User: The target is prefoldin subunit beta from a Candidatus Woesearchaeota archaeon, possibly just one domain of it. The site lies along its helices, and the binder is a nanobody.

Target: MDNVDKETKSKISRLQILEQRINSFILQKQTFQTQLLETENALGEIENSSETYKIVGNIMVSTEKNDLKNELTSKKDVLKLKVKNIEKEENKMREEANVLQKEVLSKIGK

Starting nanobody: QVQLQESGGGLVQAGGSLRLSCAASGNTFSLKLMGWYRQAPGKEREFVAAILKDGDTNYADSVKGRFTISRDNAKNTVYLQMNSLKPEDTAVYYCASLLNGYWGQGTQVTVSS

Backbone model:
């Protein structure tokens, strides 16, 4: 680092920020993917159940099967959209990082 | 935390070859841009070569065509193949993680005429 100019150091700092943001999005995506899997599993279990329940606060209450199915289907669709939006932002940041690291490589050689 | 360990230095006659290795450990970011620098006695440390994780390279003009940097991402190892060595290549060679500014301890290369 001692032999790089101020502009190259700024680009390296930007790369570090991008790495942190990408890691944050990866963690957020994993959370939504886990919730999506749980929702899909619950939808699968409903098909085999004669009685269905849901948790409201800390209390388990009986619920109508078709209402629960509709609720979980809507939740599934929202989660899919959230994952898609995070993947779009992640890809944008990875493209910026790729451009920036090649600029750093070129500059260090000079 | 990055750890860098160079090996492969030694004494060689002019016109000879040496292959330096750098065993690296660290997080993915710190290993993205790796390089080799060298320092001759009484001189400033100078750039030799660098390589990105995707394989893109850059070389100092003084070594182009004679030195080849490469890496094995599965082993986290960076190599410097030095051919057609000259006495002016005599120096301590340092492996570097350039995005984080970490350096190895260096390995001595001595080229006799």
């Amino acid at each position: 680092m001692d032999n790089v100019d101020k502009e190259t150091k700024s680009k390296i700092s930007r790369l570090q920020i991008l790495e942190q943001r990408i890691n944050s999005f990866i963690l957020q995506k994993q959370t939504f993917q886990t919730q999506l899997l749980e929702t899909e599993n619950a939808l699968g279990e409903i098909e085999n159940s004669s009685e269905t329940y849901k948790i409201v606060g800390n209390i388990m209450v009986s619920t109508e099967k078709n209402d629960l199915k509709n609720e979980l289907t809507s939740k599934k669709d929202v989660l899919k959209l959230k994952v898609k939006n995070i993947e779009k932002e992640e890809n944008k940041m990875r493209e910026e990082a790729n451009v920036l690291q090649k600029e750093v490589l070129s500059k260090i050689g000079k | 935390q990055v750890q860098l360990q160079e090996s492969g230095g030694g004494l060689v006659q002019a016109g000879g070859s040496l292959r330096l290795s750098c065993a690296a450990s660290g997080n993915t970011f710190s290993l993205k841009l790796m390089g080799w620098y060298r320092q001759a006695p009484g001189k400033e440390r100078e750039f030799v070569a660098a390589i990105l994780k995707d394989g893109d390279t850059n070389y100092a003009d003084s070594v182009k065509g004679r030195f080849t940097i490469s890496r094995d991402n599965a082993k986290n190892t960076v190599y410097l193949q030095m051919n057609s060595l000259k006495p002016e290549d005599t120096a301590v060679y340092y492996c570097a993680s350039l995005l984080n500014g970490y350096w190895g301890q260096g390995t001595q290369v001595t080229v006799s005429s």

Advisor: The structures and changes in binding are all computed, and none is measured. Numbering is sequential along each chain, not by an antibody scheme. Replacements are always in the binder, and the residues they contact are the target's.

User: What does Phe29Leu+Asp54Pro+Leu98Phe do? Phe29 in CDR1 rests on target Leu15, Gln16 and Glu19, Asp54 in CDR2 pairs with Lys102, and Leu98 in CDR3 meets Ile108.

Advisor: It is predicted to weaken binding. Phe98 keeps Ile108, but Leu29 only grazes Glu19 and Pro54 cannot form the salt bridge. Either loss could contribute.

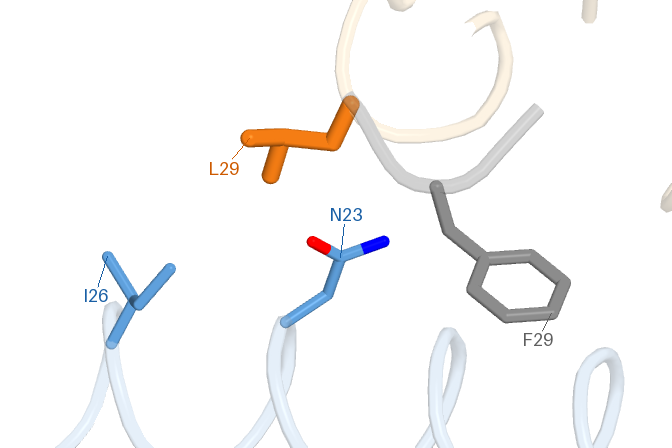
Phe29Leu near target Asn23 and Ile26, with the old side chain gray, the new one orange and target residues blue. Each close-up shows one of several predicted models, with close polar atoms joined by dashes; some don't hold up in repeat predictions, and the text doesn't count them.

User: And Ala50Asn+Thr57Ala+Leu99Phe? The two CDR2 residues brush target Leu105, while Leu99 in CDR3 lies against Ile12.

Advisor: Predicted affinity is far lower. No reliable pose emerges, so contacts cannot explain why.

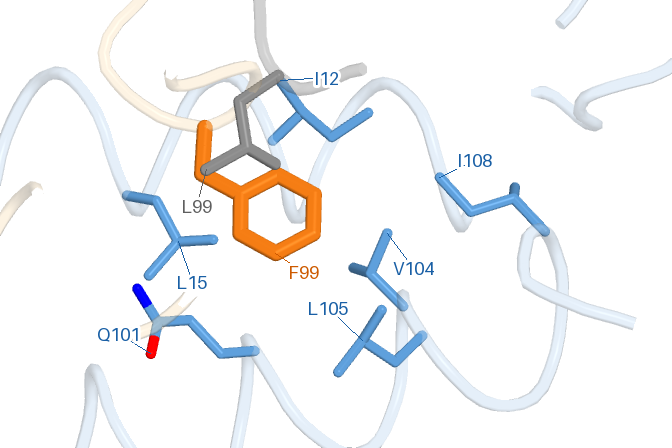
Leu99Phe with target Ile12, Leu15 and Ile108.

User: What about Leu99Asn+Asn100Leu in CDR3, where Leu99 touches target Ile12 and Asn100 skims Gln16?

Advisor: Predicted affinity is higher, and this becomes the working design. The pose shifts: Asn99 meets Leu15 and hydrogen-bonds to Glu19, which Leu100 also touches. Binder Phe29 loses its contacts, while Lys32 reaches Gln101. An amide donor plausibly suits the Glu19 carboxylate, though neither replacement is tested alone.

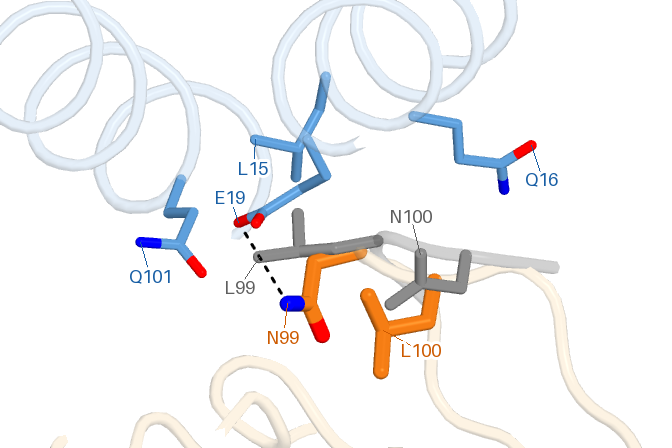
Leu99Asn+Asn100Leu with target Leu15, Gln16 and Glu19.

User: How does Leu52Asn+Asp56Tyr+Leu98Ser fare? In CDR2, Leu52 covers target Gln101, Lys102 and Leu105, and Asp56 pairs with Lys102. Leu98 now touches Ile12, its backbone bonding to Gln16.

Advisor: Modelled binding weakens sharply, with no dependable pose. Giving up two nonpolar side chains and a salt bridge may be responsible.

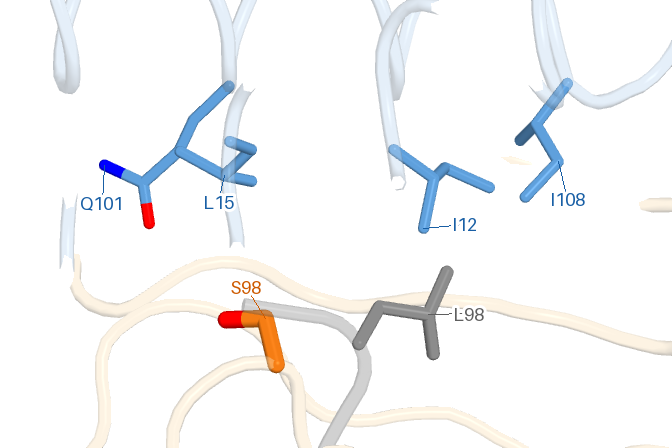
Leu98Ser with target Ile12, Leu15 and Ile108.

User: Consider Thr57Ser+Leu100Trp. Thr57 just reaches target Leu105, and Leu100 sits against Glu19.

Advisor: The pair is predicted to weaken binding. Ser57 remains marginal, and Trp100 adds a hydrogen bond to Glu19, but binder Lys32 leaves Gln101. The contacts offer no clear explanation.

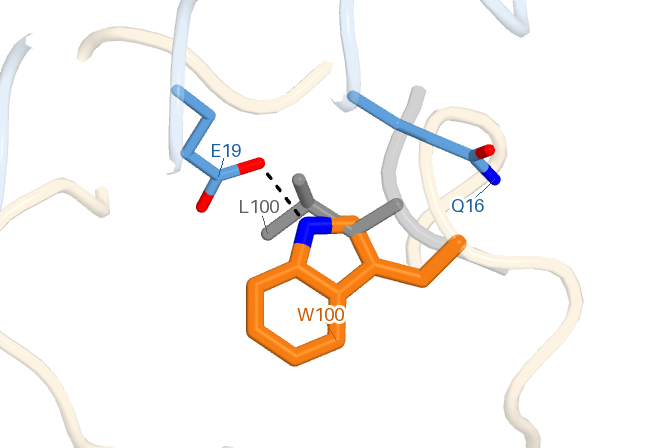
Leu100Trp beside target Gln16 and Glu19.

User: What happens with Lys32Thr+Leu52Phe+Asp54Tyr? Lys32 in CDR1 pairs with target Glu19, touches Gln101 and sits near the like-charged Arg94. Leu52 and Asp54 both engage Lys102.

Advisor: Predicted affinity drops steeply, and the placement is uncertain. Two salt bridges are removed, and the rings may crowd CDR2.

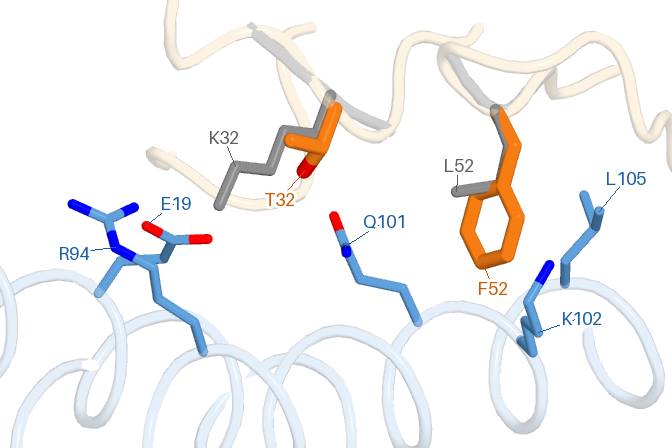
Lys32Thr+Leu52Phe with target Glu19, Arg94, Gln101 and Lys102.

User: And Leu33Tyr+Asn99Arg? Leu33 in CDR1 lies on target Val104 and Leu105, while Asn99 touches Leu15 and bonds to Glu19.

Advisor: Binding is predicted to be much weaker, without a trustworthy pose. Arginine could in principle pair with Glu19, but either larger side chain may fit poorly.

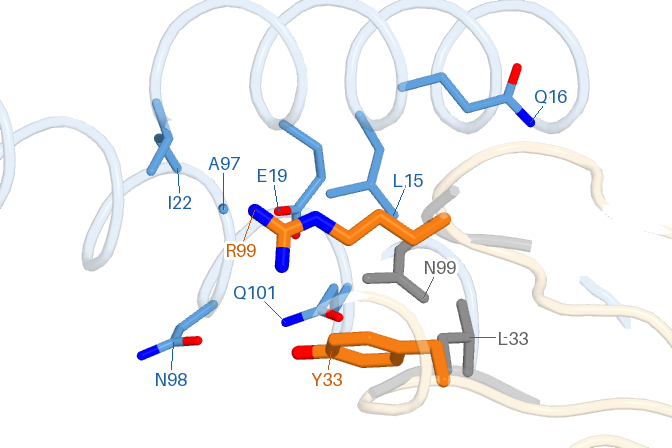
Leu33Tyr+Asn99Arg with target Leu15, Glu19 and Gln101.

User: What of Ile51Arg+Asn58Gly+Tyr59Phe in CDR2? Asn58 rests on target Leu105 and hydrogen-bonds to the backbone there and at Ser106. Ile51 grazes Leu105, and Tyr59 grazes Gly109.

Advisor: The result is far lower predicted affinity. Arg51 finds no lasting partner, and Gly58 and Phe59 only skim the target. Glycine has no amide side chain to bond with that backbone, a likely cost.

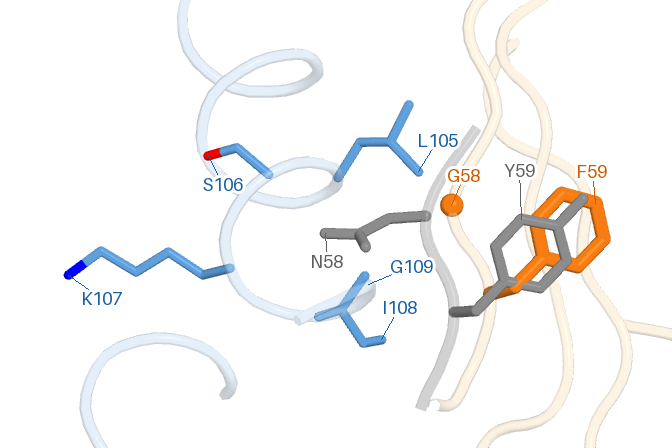
Asn58Gly+Tyr59Phe with target Leu105, Ser106 and Gly109.

User: How about Lys32Tyr+Asn99Leu? Both original residues make polar bonds to target Glu19.

Advisor: This is predicted to weaken binding greatly, and no pose is convincing. Glu19 loses two partners at once, which may matter.

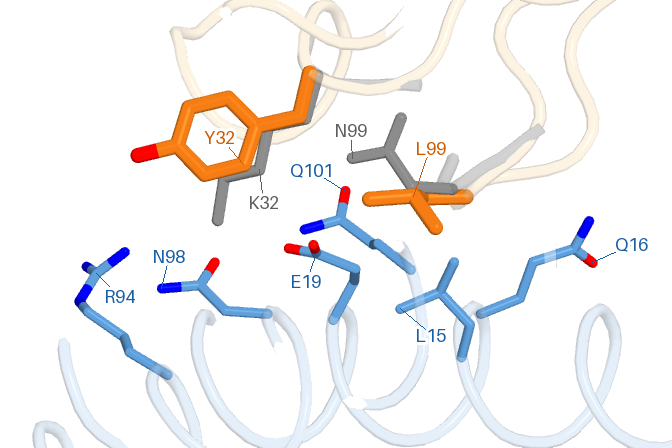
Lys32Tyr+Asn99Leu with target Glu19, Arg94 and Gln101.

User: What about Lys32Phe+Leu33Met+Leu98Phe? Lys32 contacts target Glu19 and Gln101, Leu33 contacts Val104 and Leu105, and Leu98 contacts Ile12 and Gln16.

Advisor: These are predicted to strengthen binding, and the working design takes all three. In a shifted pose, Phe32 spans Glu19, Ile22, Ala97 and Gln101. Met33 keeps leucine's contacts and adds a backbone hydrogen bond to Gln101, while Phe98 covers Leu15, Gln16 and Glu19. Binder Asn27 and Thr28 now bond to Asn23 and Glu19.

Broader packing and the removal of a positive charge near Arg94 may outweigh the lost salt bridge. Neither charge removal nor Phe98 guarantees a gain, since both also appear in variants with lower predicted affinity.

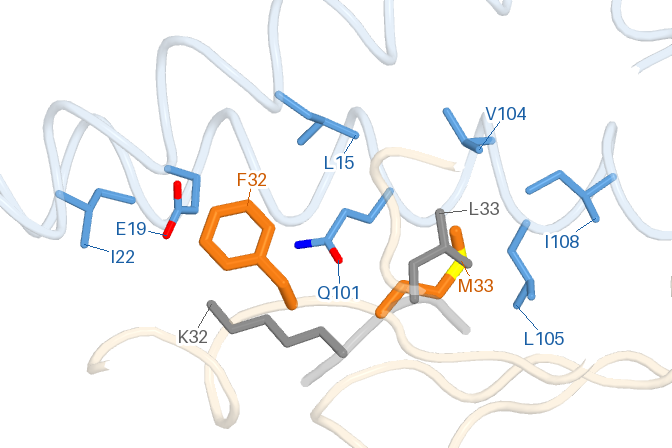
Lys32Phe+Leu33Met with target Glu19, Ile22, Gln101 and Val104.

User: What does Thr28Arg+Asn99His do? Thr28 in CDR1 bonds to target Glu19 and touches Asn23, and Asn99 now leans on Gln16.

Advisor: Predicted affinity is much lower. His99 bonds to Glu19, but Arg28 has no stable contact, and binder Asn27 and Leu31 lose their hold on Ile26, Arg94 and Gln101. CDR1 appears to loosen.

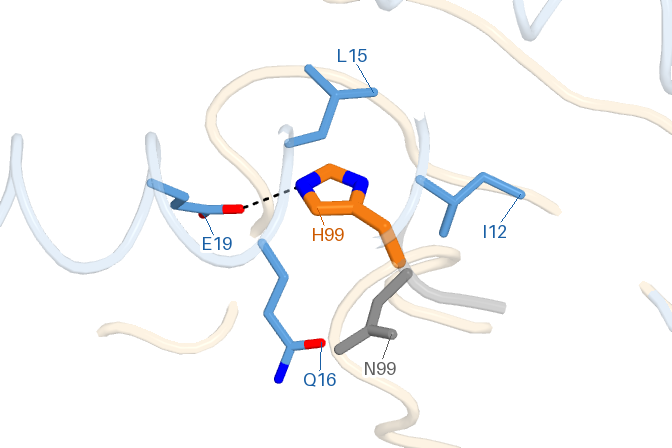
Asn99His with target Leu15, Gln16 and Glu19.

User: And Thr28Ser+Met33Asp, with Thr28 on target Glu19 and Asn23, and Met33 on Gln101, Val104 and Leu105?

Advisor: A large loss of binding is predicted, with the pose unresolved. Serine keeps the hydroxyl but lacks threonine's methyl, and aspartate would put a charge against a nonpolar patch, probably an expensive change.

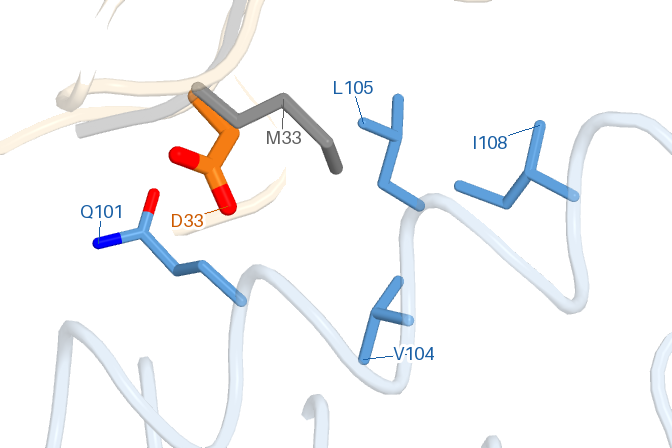
Met33Asp with target Gln101, Val104 and Leu105.

User: Consider Asn27Trp+Thr28Arg+Asn58Ser. Asn27 in CDR1 bonds to target Asn23 and touches Ile26, Thr28 bonds to Glu19, and Asn58 to the Leu105 backbone.

Advisor: Computed affinity falls a long way, and no reliable complex forms. All three hydrogen bonds may depend on side chains of the original length.

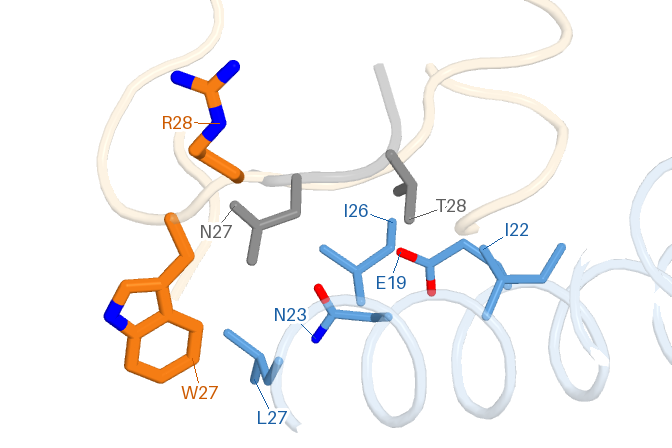
Asn27Trp+Thr28Arg with target Glu19, Asn23 and Ile26.

User: What about Asn58Leu+Phe98Asp? Asn58 bonds to target Leu105, and Phe98 covers Leu15, Gln16 and Glu19.

Advisor: They are predicted to weaken binding severely, leaving the placement unclear. Leucine's side chain cannot hydrogen-bond, and aspartate may be repelled by Glu19.

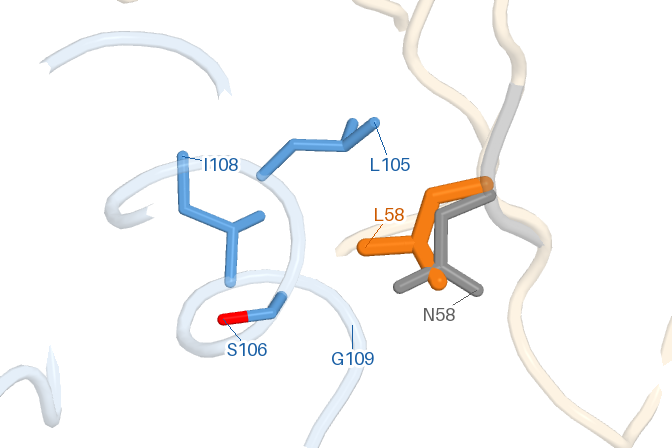
Asn58Leu with target Leu105, Ser106 and Gly109.

User: And Leu31Phe+Lys53Pro+Gly101Ser? Leu31 in CDR1 touches target Arg94, its backbone bonding to Gln101. Lys53 in CDR2 brushes target Asn98, and the binder's Gly101 in CDR3 has no regular contact.

Advisor: Predicted affinity is higher, so all three enter the working design. Phe31 keeps leucine's contacts and adds Ile22 and Ile26, and binder Ser30 gains a backbone hydrogen bond to Arg94, although Met33 leaves Leu105. Pro53 and Ser101 make little or no contact. The ring reaching two isoleucines is a plausible cause, but proline might also stiffen CDR2.

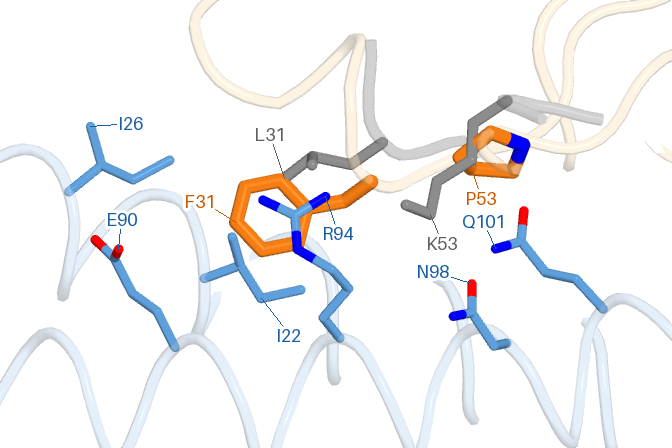
Leu31Phe+Lys53Pro with target Ile22, Ile26, Arg94 and Asn98.

User: How does Asn27Leu+Thr28Val+Pro53Thr fare? Asn27 and Thr28 bond to target Asn23 and Glu19, while Pro53 grazes Gln101.

Advisor: Binding is expected to be far weaker, and the pose is undetermined. Leucine and valine roughly preserve shape but cannot make those bonds, suggesting that polarity matters here.

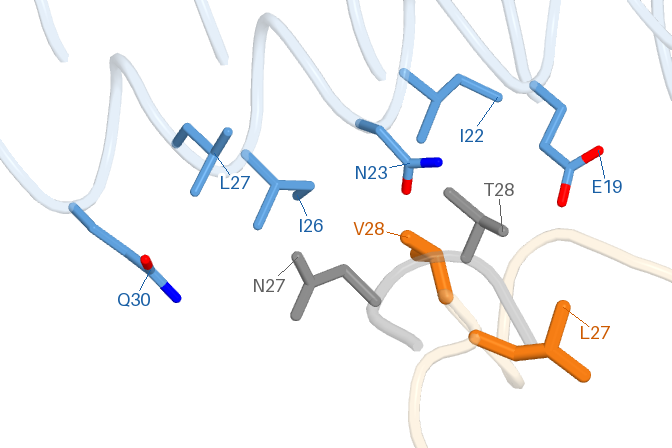
Asn27Leu+Thr28Val with target Glu19, Asn23 and Ile26.

User: What of Phe31Tyr+Asn58Gln+Phe98Asp? Phe31 lies on target Ile22, Ile26 and Arg94, Asn58 bonds to Leu105, and Phe98 covers Leu15, Gln16 and Glu19.

Advisor: Predicted affinity is lower. Tyr31 loses Ile26, Gln58 touches Leu105 and Gly109 without the hydrogen bond, and Asp98 only brushes Gln101. Any of these losses could be responsible.

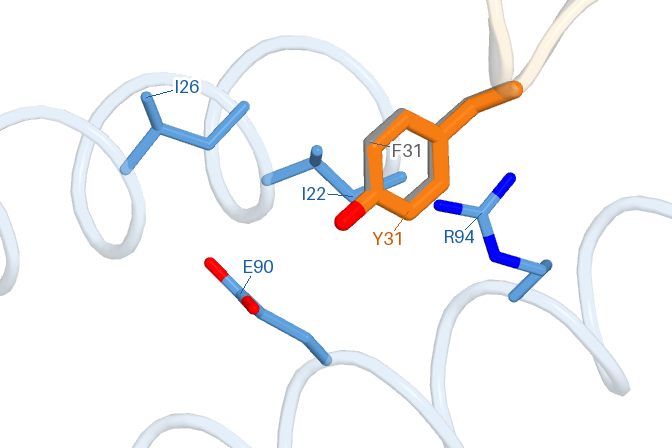
Phe31Tyr with target Ile22, Ile26 and Arg94.

User: And Asn27Tyr+Leu52Trp+Pro53Gln? Asn27 contacts target Asn23 and Ile26, Leu52 covers Gln101, Lys102 and Leu105, and Pro53 skims Gln101.

Advisor: This variant is predicted to weaken binding greatly. The nanobody sits differently, with Trp52 on Ile22 and Arg94, and Tyr27 and Gln53 just reaching Glu19 and Asn23. The bulkier residues may not fit the previous arrangement.

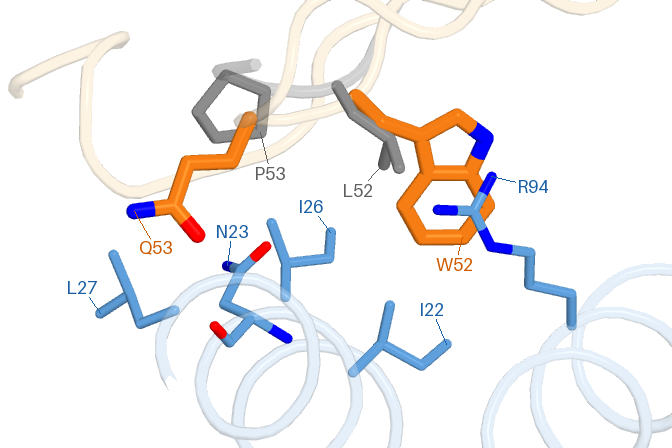
Leu52Trp+Pro53Gln with target Ile22, Asn23 and Arg94.

User: Which design comes out best?

Advisor: The one carrying Leu31Phe+Lys32Phe+Leu33Met+Lys53Pro+Leu98Phe+Leu99Asn+Asn100Leu+Gly101Ser. Its predicted affinity is far higher than the starting nanobody's, though confidence in the interface is only moderate.

Final sequence: QVQLQESGGGLVQAGGSLRLSCAASGNTFSFFMMGWYRQAPGKEREFVAAILPDGDTNYADSVKGRFTISRDNAKNTVYLQMNSLKPEDTAVYYCASFNLSYWGQGTQVTVSS

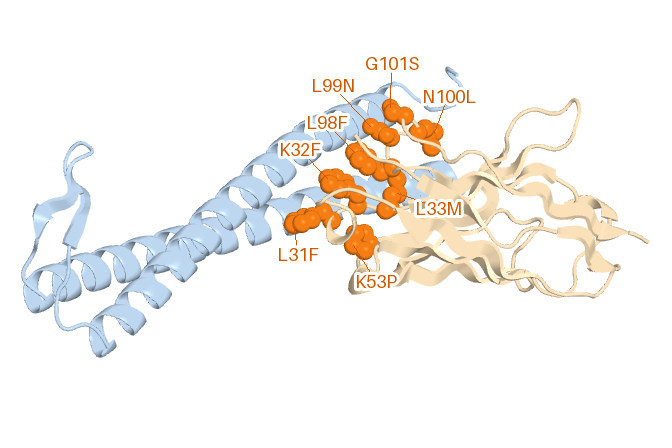
The whole final complex, with the target pale blue, the binder pale orange and side chains that differ from the start as orange spheres.

User: What does this target want from a binder?

Advisor: The predictions favor a nonpolar center with well-placed polar groups around it. Binder Phe31, Phe32 and Phe98 cover the surface around target Leu15, Ile22 and Ile26. Medium-sized nonpolar Met33 and Leu52 meet Val104 and Leu105, and framework Phe47 rests on Ile108.

They also favor short polar side chains at binder Asn27, Thr28 and Asn58, bonding to target Asn23, Glu19 and the Leu105 backbone, and acidic Asp54 and Asp56 facing Lys102.

They disfavor removing those polar partners, placing aspartate at binder position 33 or 98, and putting rings at 27 or 52. Every variant changes several residues together, so these preferences are inferences from combinations.